A helical minibinder against phosphoribosylanthranilate isomerase

The target, phosphoribosylanthranilate isomerase from Cytophagales (possibly a single domain of it): MALTTFVKVGQLTNLSDARYCAGMGVALLGFNTEPGTVHYVDPEKFREISEWVAGVAFAAEFKEASAGTIERLLPEYPVDYIQTDRADQLEALEQLELPLILRLYISETTDVQLLDGLLQQHAHQVAYFLLETAGDAPLSAEVLAAIHALSKQYPLLSALQIEAATVLELLERYPLGGIALQGGVEIKTGFKTFDEMAEVLEVLEVDEAY

The starting binder, 75 residues long: MSAAREAQRRRIYLEFLIQKFVFIVHNFFEQLKEIEESGLSPEERRRRYEELLASFREQMDKLMASFAKFFASLQ

The binder's first helix lay across a largely loop-built surface of the target, running from Val56, Phe58 and Asp80, over Leu98 and Pro99, to Gln120, His124 and Tyr154. Its second helix brought lysines up to the target's Glu91 and Glu97. None of these binders was made or assayed, so every structure and outcome here is a prediction.

1. Under F23W+P42G+L63V+K69R, predicted affinity rose above that of the starting design. The binder's Trp23 kept the phenylalanine's contacts with target Ala123, His124 and Tyr154, reached Gln120, and hydrogen-bonded to the Gln153 backbone. Arg69 preserved the salt bridge to target Glu97, while positions 42 and 63 stayed out of contact. The indole, larger than a phenyl ring and carrying an NH donor, seemed the likeliest contributor, though it was not tried alone. This mutant became the incumbent, with all four mutations carried forward.

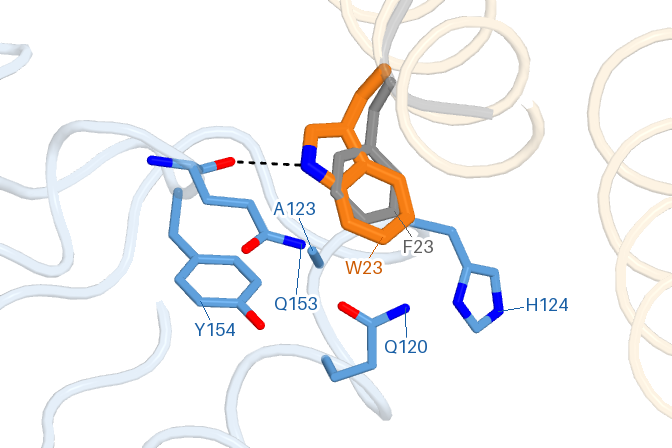
F23W, with the old side chain in gray, the new in orange, and target Gln120, Ala123, His124, Gln153 and Tyr154 in blue. These views use one predicted model apiece and draw its polar contacts as dashes; the discussion ignores those that don't recur across predictions.

2. M1I+R5I+R9N+F16D was predicted to make a far poorer binder than the incumbent. The old side chains had rested against target Pro78, Phe58, Leu98 and, in the case of Phe16, the patch around Pro99, Val126 and Ala127. The mutant could not be placed reliably. Burying a carboxylate on that nonpolar patch was probably costly, but the other mutations may have shared the blame.

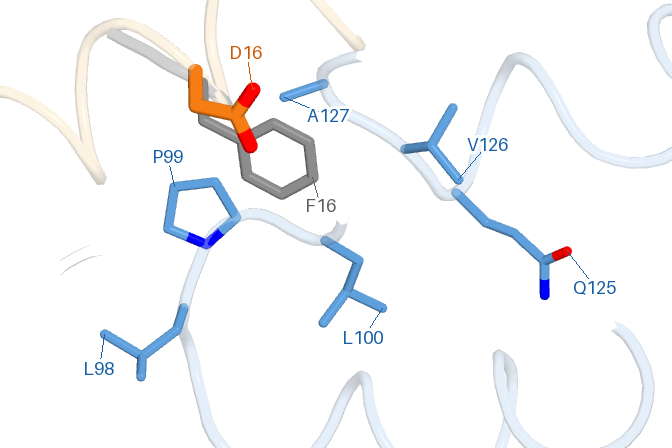
F16D laid onto the earlier design's pose, with target Leu98, Pro99, Val126 and Ala127.

3. Q8N+Q19E+K20G+K62P left the modelled hold on the target looser. Asn8, a methylene shorter than glutamine, lost the hydrogen bonds to target Asp80 and the Val56 backbone. Glu19 and Gly20 let go of target Ala127 and His124, and Pro62 gave up the salt bridge to Glu91. Glycine and proline may also have unsettled the helices.

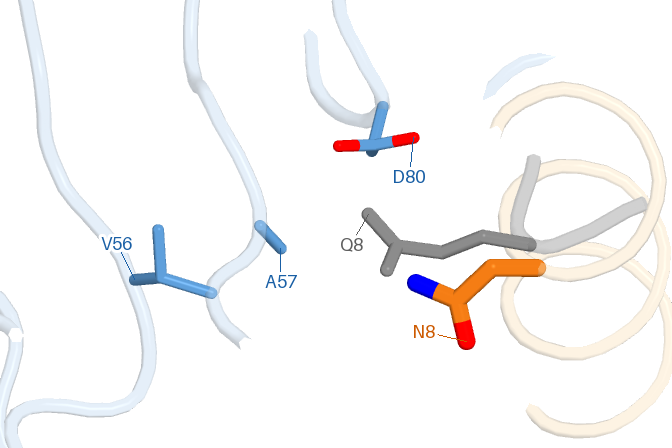
Q8N beside target Val56, Ala57 and Asp80.

4. With Y13L, computed affinity moved downward. The tyrosine had lain against target Glu97 and Leu98, which leucine only grazed. Binder Phe16 and Gln19 picked up contacts, but Met1, Gln8 and Arg9 lost theirs with target Pro78, Asp80 and Leu98. Hydrophobicity apparently could not stand in for the ring's reach and flat face.

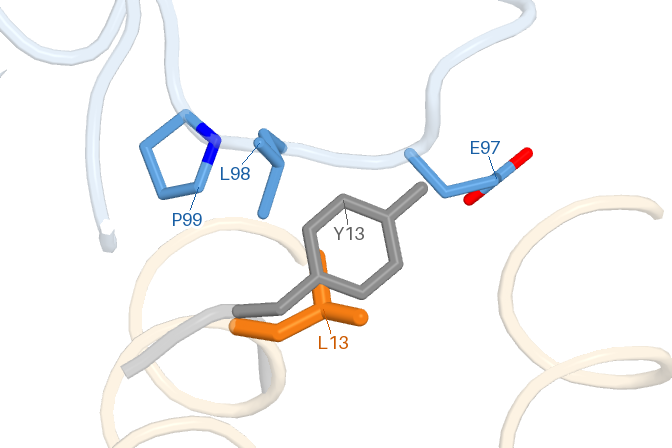
Y13L with target Glu97, Leu98 and Pro99.

5. M1W+R5Y+R9H+F16L gave what was expected to be a much weaker binder. The binder shifted, with Tyr5 moving to target Gly25 and Gly55, and His9 leaving Leu98 for target Phe6, Ala27, Ala57 and Tyr81. Leu16 covered only part of the phenylalanine's patch, and binder Gln8 lost its hydrogen bonds. The new contacts seemed a poor exchange for the original register.

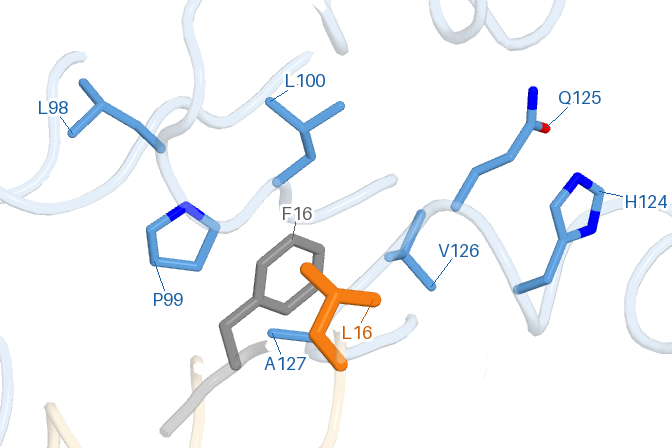
F16L near target Pro99, Gln125, Val126 and Ala127.

6. R9H+F16V+K20Y+N27M greatly loosened the predicted grip. The replaced residues had engaged target Leu98, the Pro99 patch, His124 and Gln120, and no trustworthy binding mode emerged without them. Valine is small and a poor helix former, and methionine lacks asparagine's hydrogen-bonding amide, but the individual costs could not be separated.

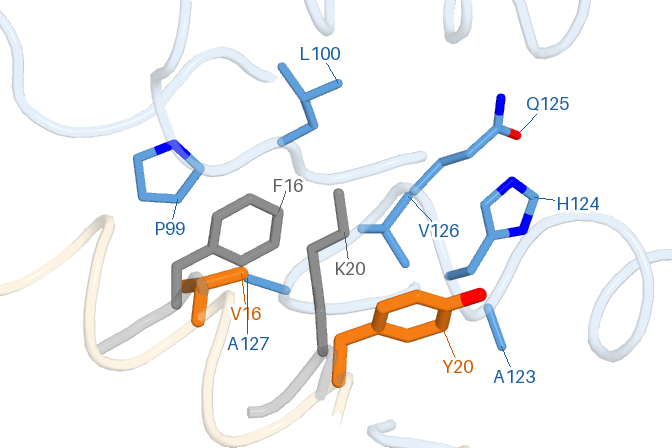
F16V+K20Y with target Pro99, His124, Val126 and Ala127.

7. Under Q8F+I12M+W23S+I24S, predicted affinity fell steeply. In the incumbent, Gln8 and Ile12 met the target around Asp80, while Trp23 and Ile24 leaned on its His124. The mutant's placement was uncertain. Plausibly both ends of the interface suffered, one losing an amide's hydrogen bonds and the other much of its nonpolar surface.

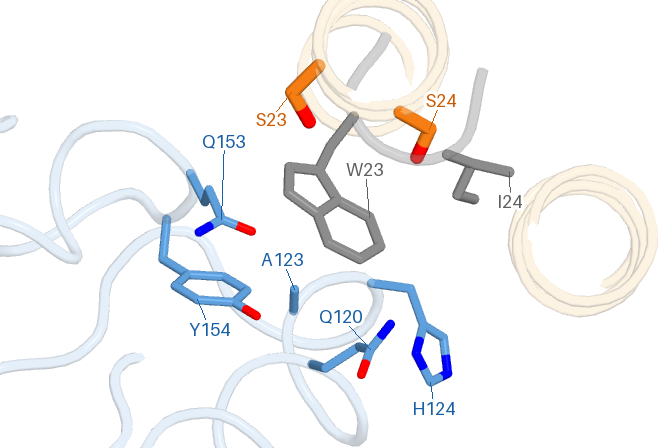
W23S+I24S with target Gln120, Ala123, His124, Gln153 and Tyr154.

8. R69W was modelled as a poorer binder than the incumbent. Tryptophan still touched target Glu97, but the salt bridge was gone and no other contact changed. This suggested that the position was valuable for its charge, which bulk could not replace.

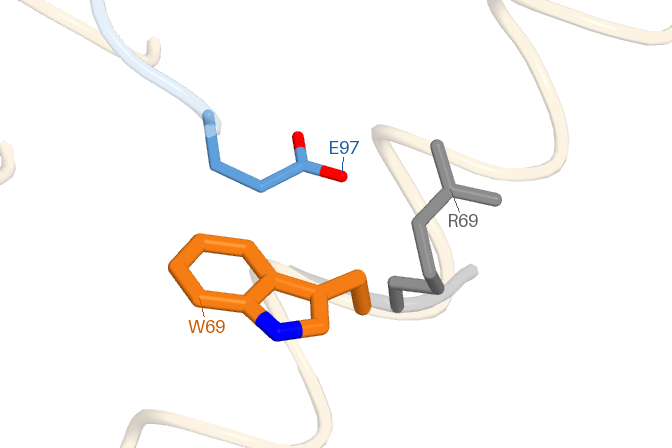
R69W beside target Glu97.

9. Y13R weakened the computed hold. Arginine stayed against target Leu98 and hydrogen-bonded to the Glu97 backbone, and binder Lys20 gained a salt bridge to target Glu94. Yet binder Met1, Gln8 and Arg9 lost the same contacts as under Y13L, so the tyrosine may have helped seat the start of the helix.

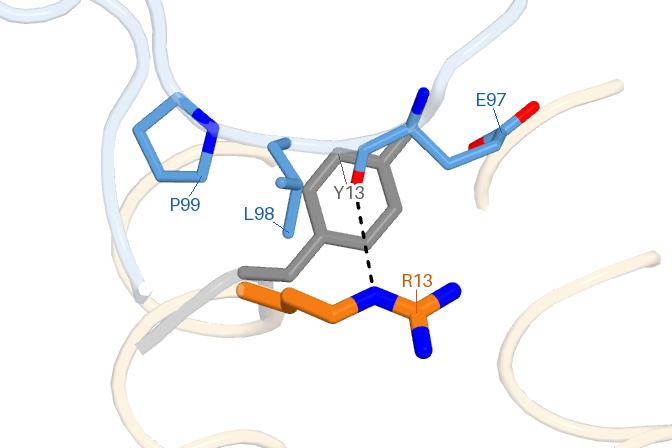
Y13R with target Glu97, Leu98 and Pro99.

10. With R5M+I12G+Q19M+Q59L, modelled affinity dropped a long way. Binder positions 5, 12 and 19 all disengaged, although Leu59 remained on target His124 without the glutamine's hydrogen bond. The binder moved, gaining contacts around Trp23 while Met1 and Gln8 lost theirs. Stripping away the isoleucine that had fitted against target Asp80, Tyr81 and Pro99 was one plausible cause.

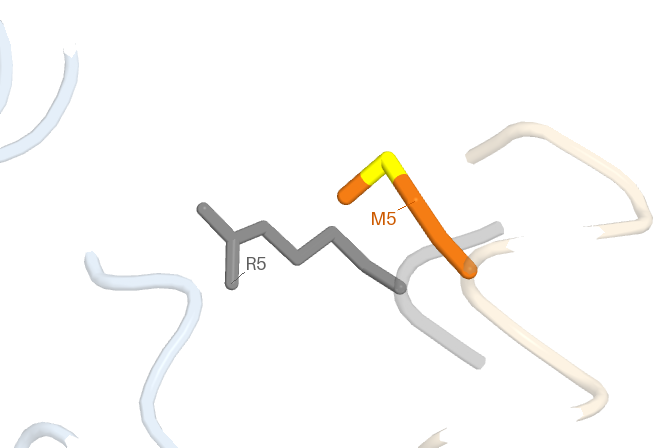
R5M with the old binder laid onto the new pose, and no target residue near enough to draw.

11. F28Y was predicted to bind on a par with the incumbent. Neither ring made lasting contact with the target, and binder Lys20 lost its hydrogen bond to the target's His124 backbone at no evident cost. The mutation was not kept.

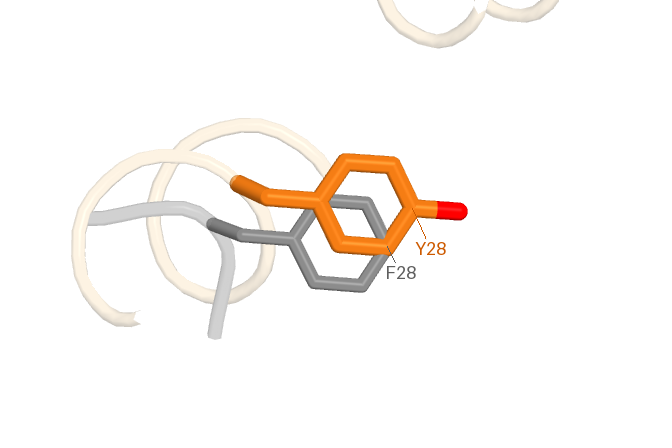
F28Y, with no target residue close enough to show.

12. H26S tightened the predicted hold. Neither histidine nor serine engaged the target steadily, but binder Lys62 switched its salt bridge from target Glu91 to Glu94. The effect may have been indirect, and the contacts did not really explain it. This mutant became the incumbent.

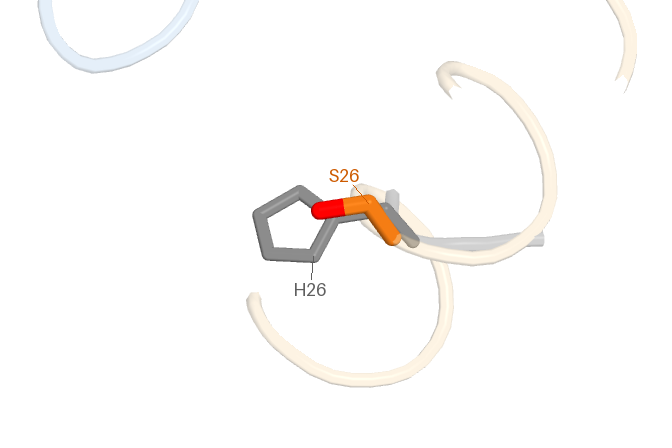
H26S, with no target residue within drawing range.

13. Under R5E+R9M+I12L+I24P, expected affinity sank far below the new incumbent's. No dependable complex was obtained. Binder Arg5 had paired with target Asp80, which glutamate would tend to repel, and Arg9 had donated a hydrogen bond to the target's Val79 backbone, which methionine's side chain cannot do. Leu12 altered the shape of a packing residue, and Pro24 may have kinked the helix.

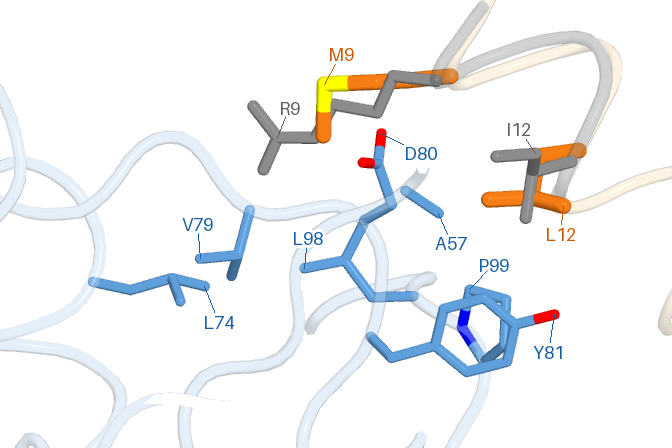
I12L+R9M with target Val79, Asp80, Tyr81, Leu98 and Pro99.

14. A54R was computed to bind about as well as the incumbent. Position 54 had no stable target partner before or after, so the added charge presumably had little to act on. Binder Asn27 lost a hydrogen bond to target Gln153, and the alanine was retained.

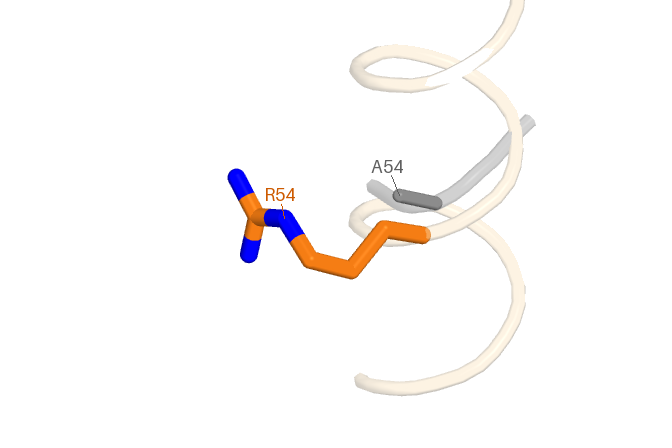
A54R, with no target residue near enough to appear.

15. K62L left the modelled grip looser. The lysine had formed a salt bridge with target Glu94, whereas leucine found no lasting partner. With other contacts unchanged, the lost charge pair was the simplest explanation, much as at binder position 69.

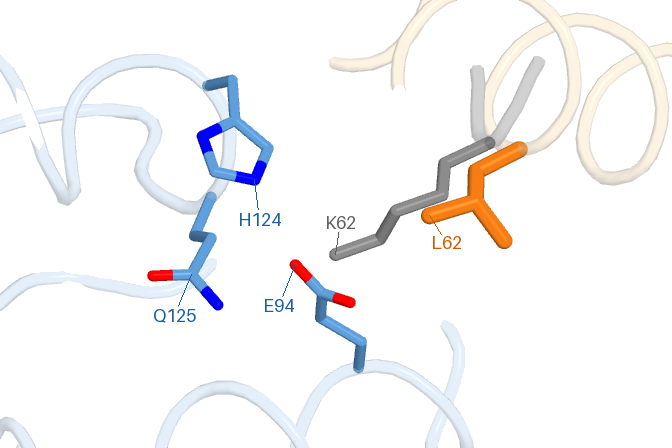
K62L with target Glu94, His124 and Gln125.

16. With R9K+Y13G+K20R+K62Q, predicted affinity declined sharply. Lys9 only brushed target Val79 and Leu98, which arginine had engaged, Gly13 abandoned the tyrosine's packing, and Gln62 lost the salt bridge to target Glu94. Binder Arg20 took over that glutamate while still bonding to the target's His124 backbone, but this apparently could not offset the losses.

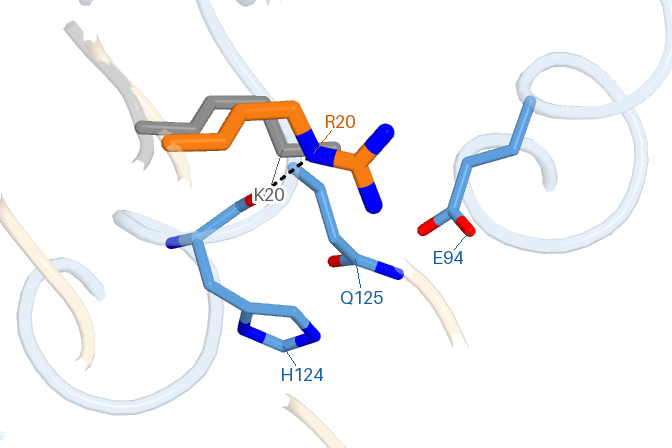
K20R with target Glu94, His124 and Gln125.

17. L74I came out level with the incumbent in predicted binding. It exchanged similar aliphatic side chains near the binder's C-terminus, neither in regular contact with the target, and was not carried forward.

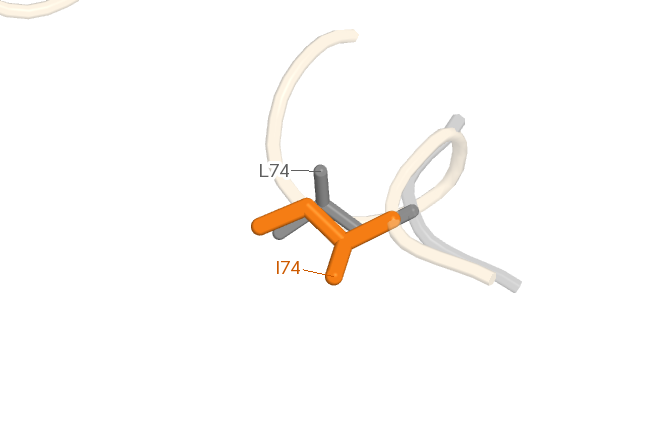
L74I, with no target residue close enough to draw.

18. Q8V+R9V+I12V+W23D made the computed hold far weaker. The mutant had no well-defined position on the target. Valines could not supply the hydrogen bonds of binder Gln8 and Arg9 or the full bulk of Ile12, and aspartate put a small, charged group where the indole had spread over target Ala123, His124 and Tyr154. Any of these could have contributed.

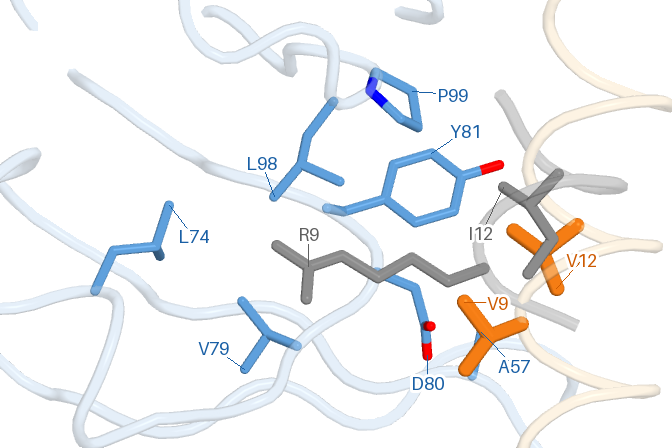
I12V+R9V with target Val79, Asp80, Tyr81, Leu98 and Pro99.

The best design was mutant 12, which carried F23W+H26S+P42G+L63V+K69R and was predicted to bind far better than the start: MSAAREAQRRRIYLEFLIQKFVWIVSNFFEQLKEIEESGLSGEERRRRYEELLASFREQMDKVMASFARFFASLQ

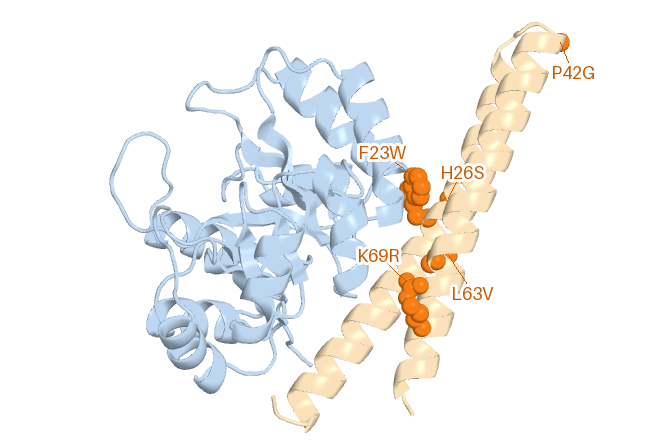
The final complex, with the target pale blue, the binder pale orange, and side chains that differ from the start as orange spheres.

The predictions favored a first helix with well-fitted nonpolar and aromatic side chains: Ile12 against target Tyr81 and Pro99, Tyr13 over Glu97 and Leu98, Phe16 on the Pro99, Val126 and Ala127 patch, and Trp23 by His124 and Tyr154. Near the binder's N-terminus they favored long hydrogen-bond donors, Arg5, Gln8 and Arg9, facing target Asp80 and nearby backbone. On the second helix they favored positive charges at 62 and 69, opposite target Glu94 and Glu97.

Single mutations supported the choices at binder positions 13, 62 and 69, as well as the unexplained preference for serine at 26, while the rest depended on contacts and combined mutations. The substitutions tried at 28, 54 and 74 made little difference. The changes to avoid, by these predictions, were replacing Tyr13, removing either second-helix salt bridge, shrinking the interface aromatics or making them acidic, and putting glycine or proline at helical contact positions.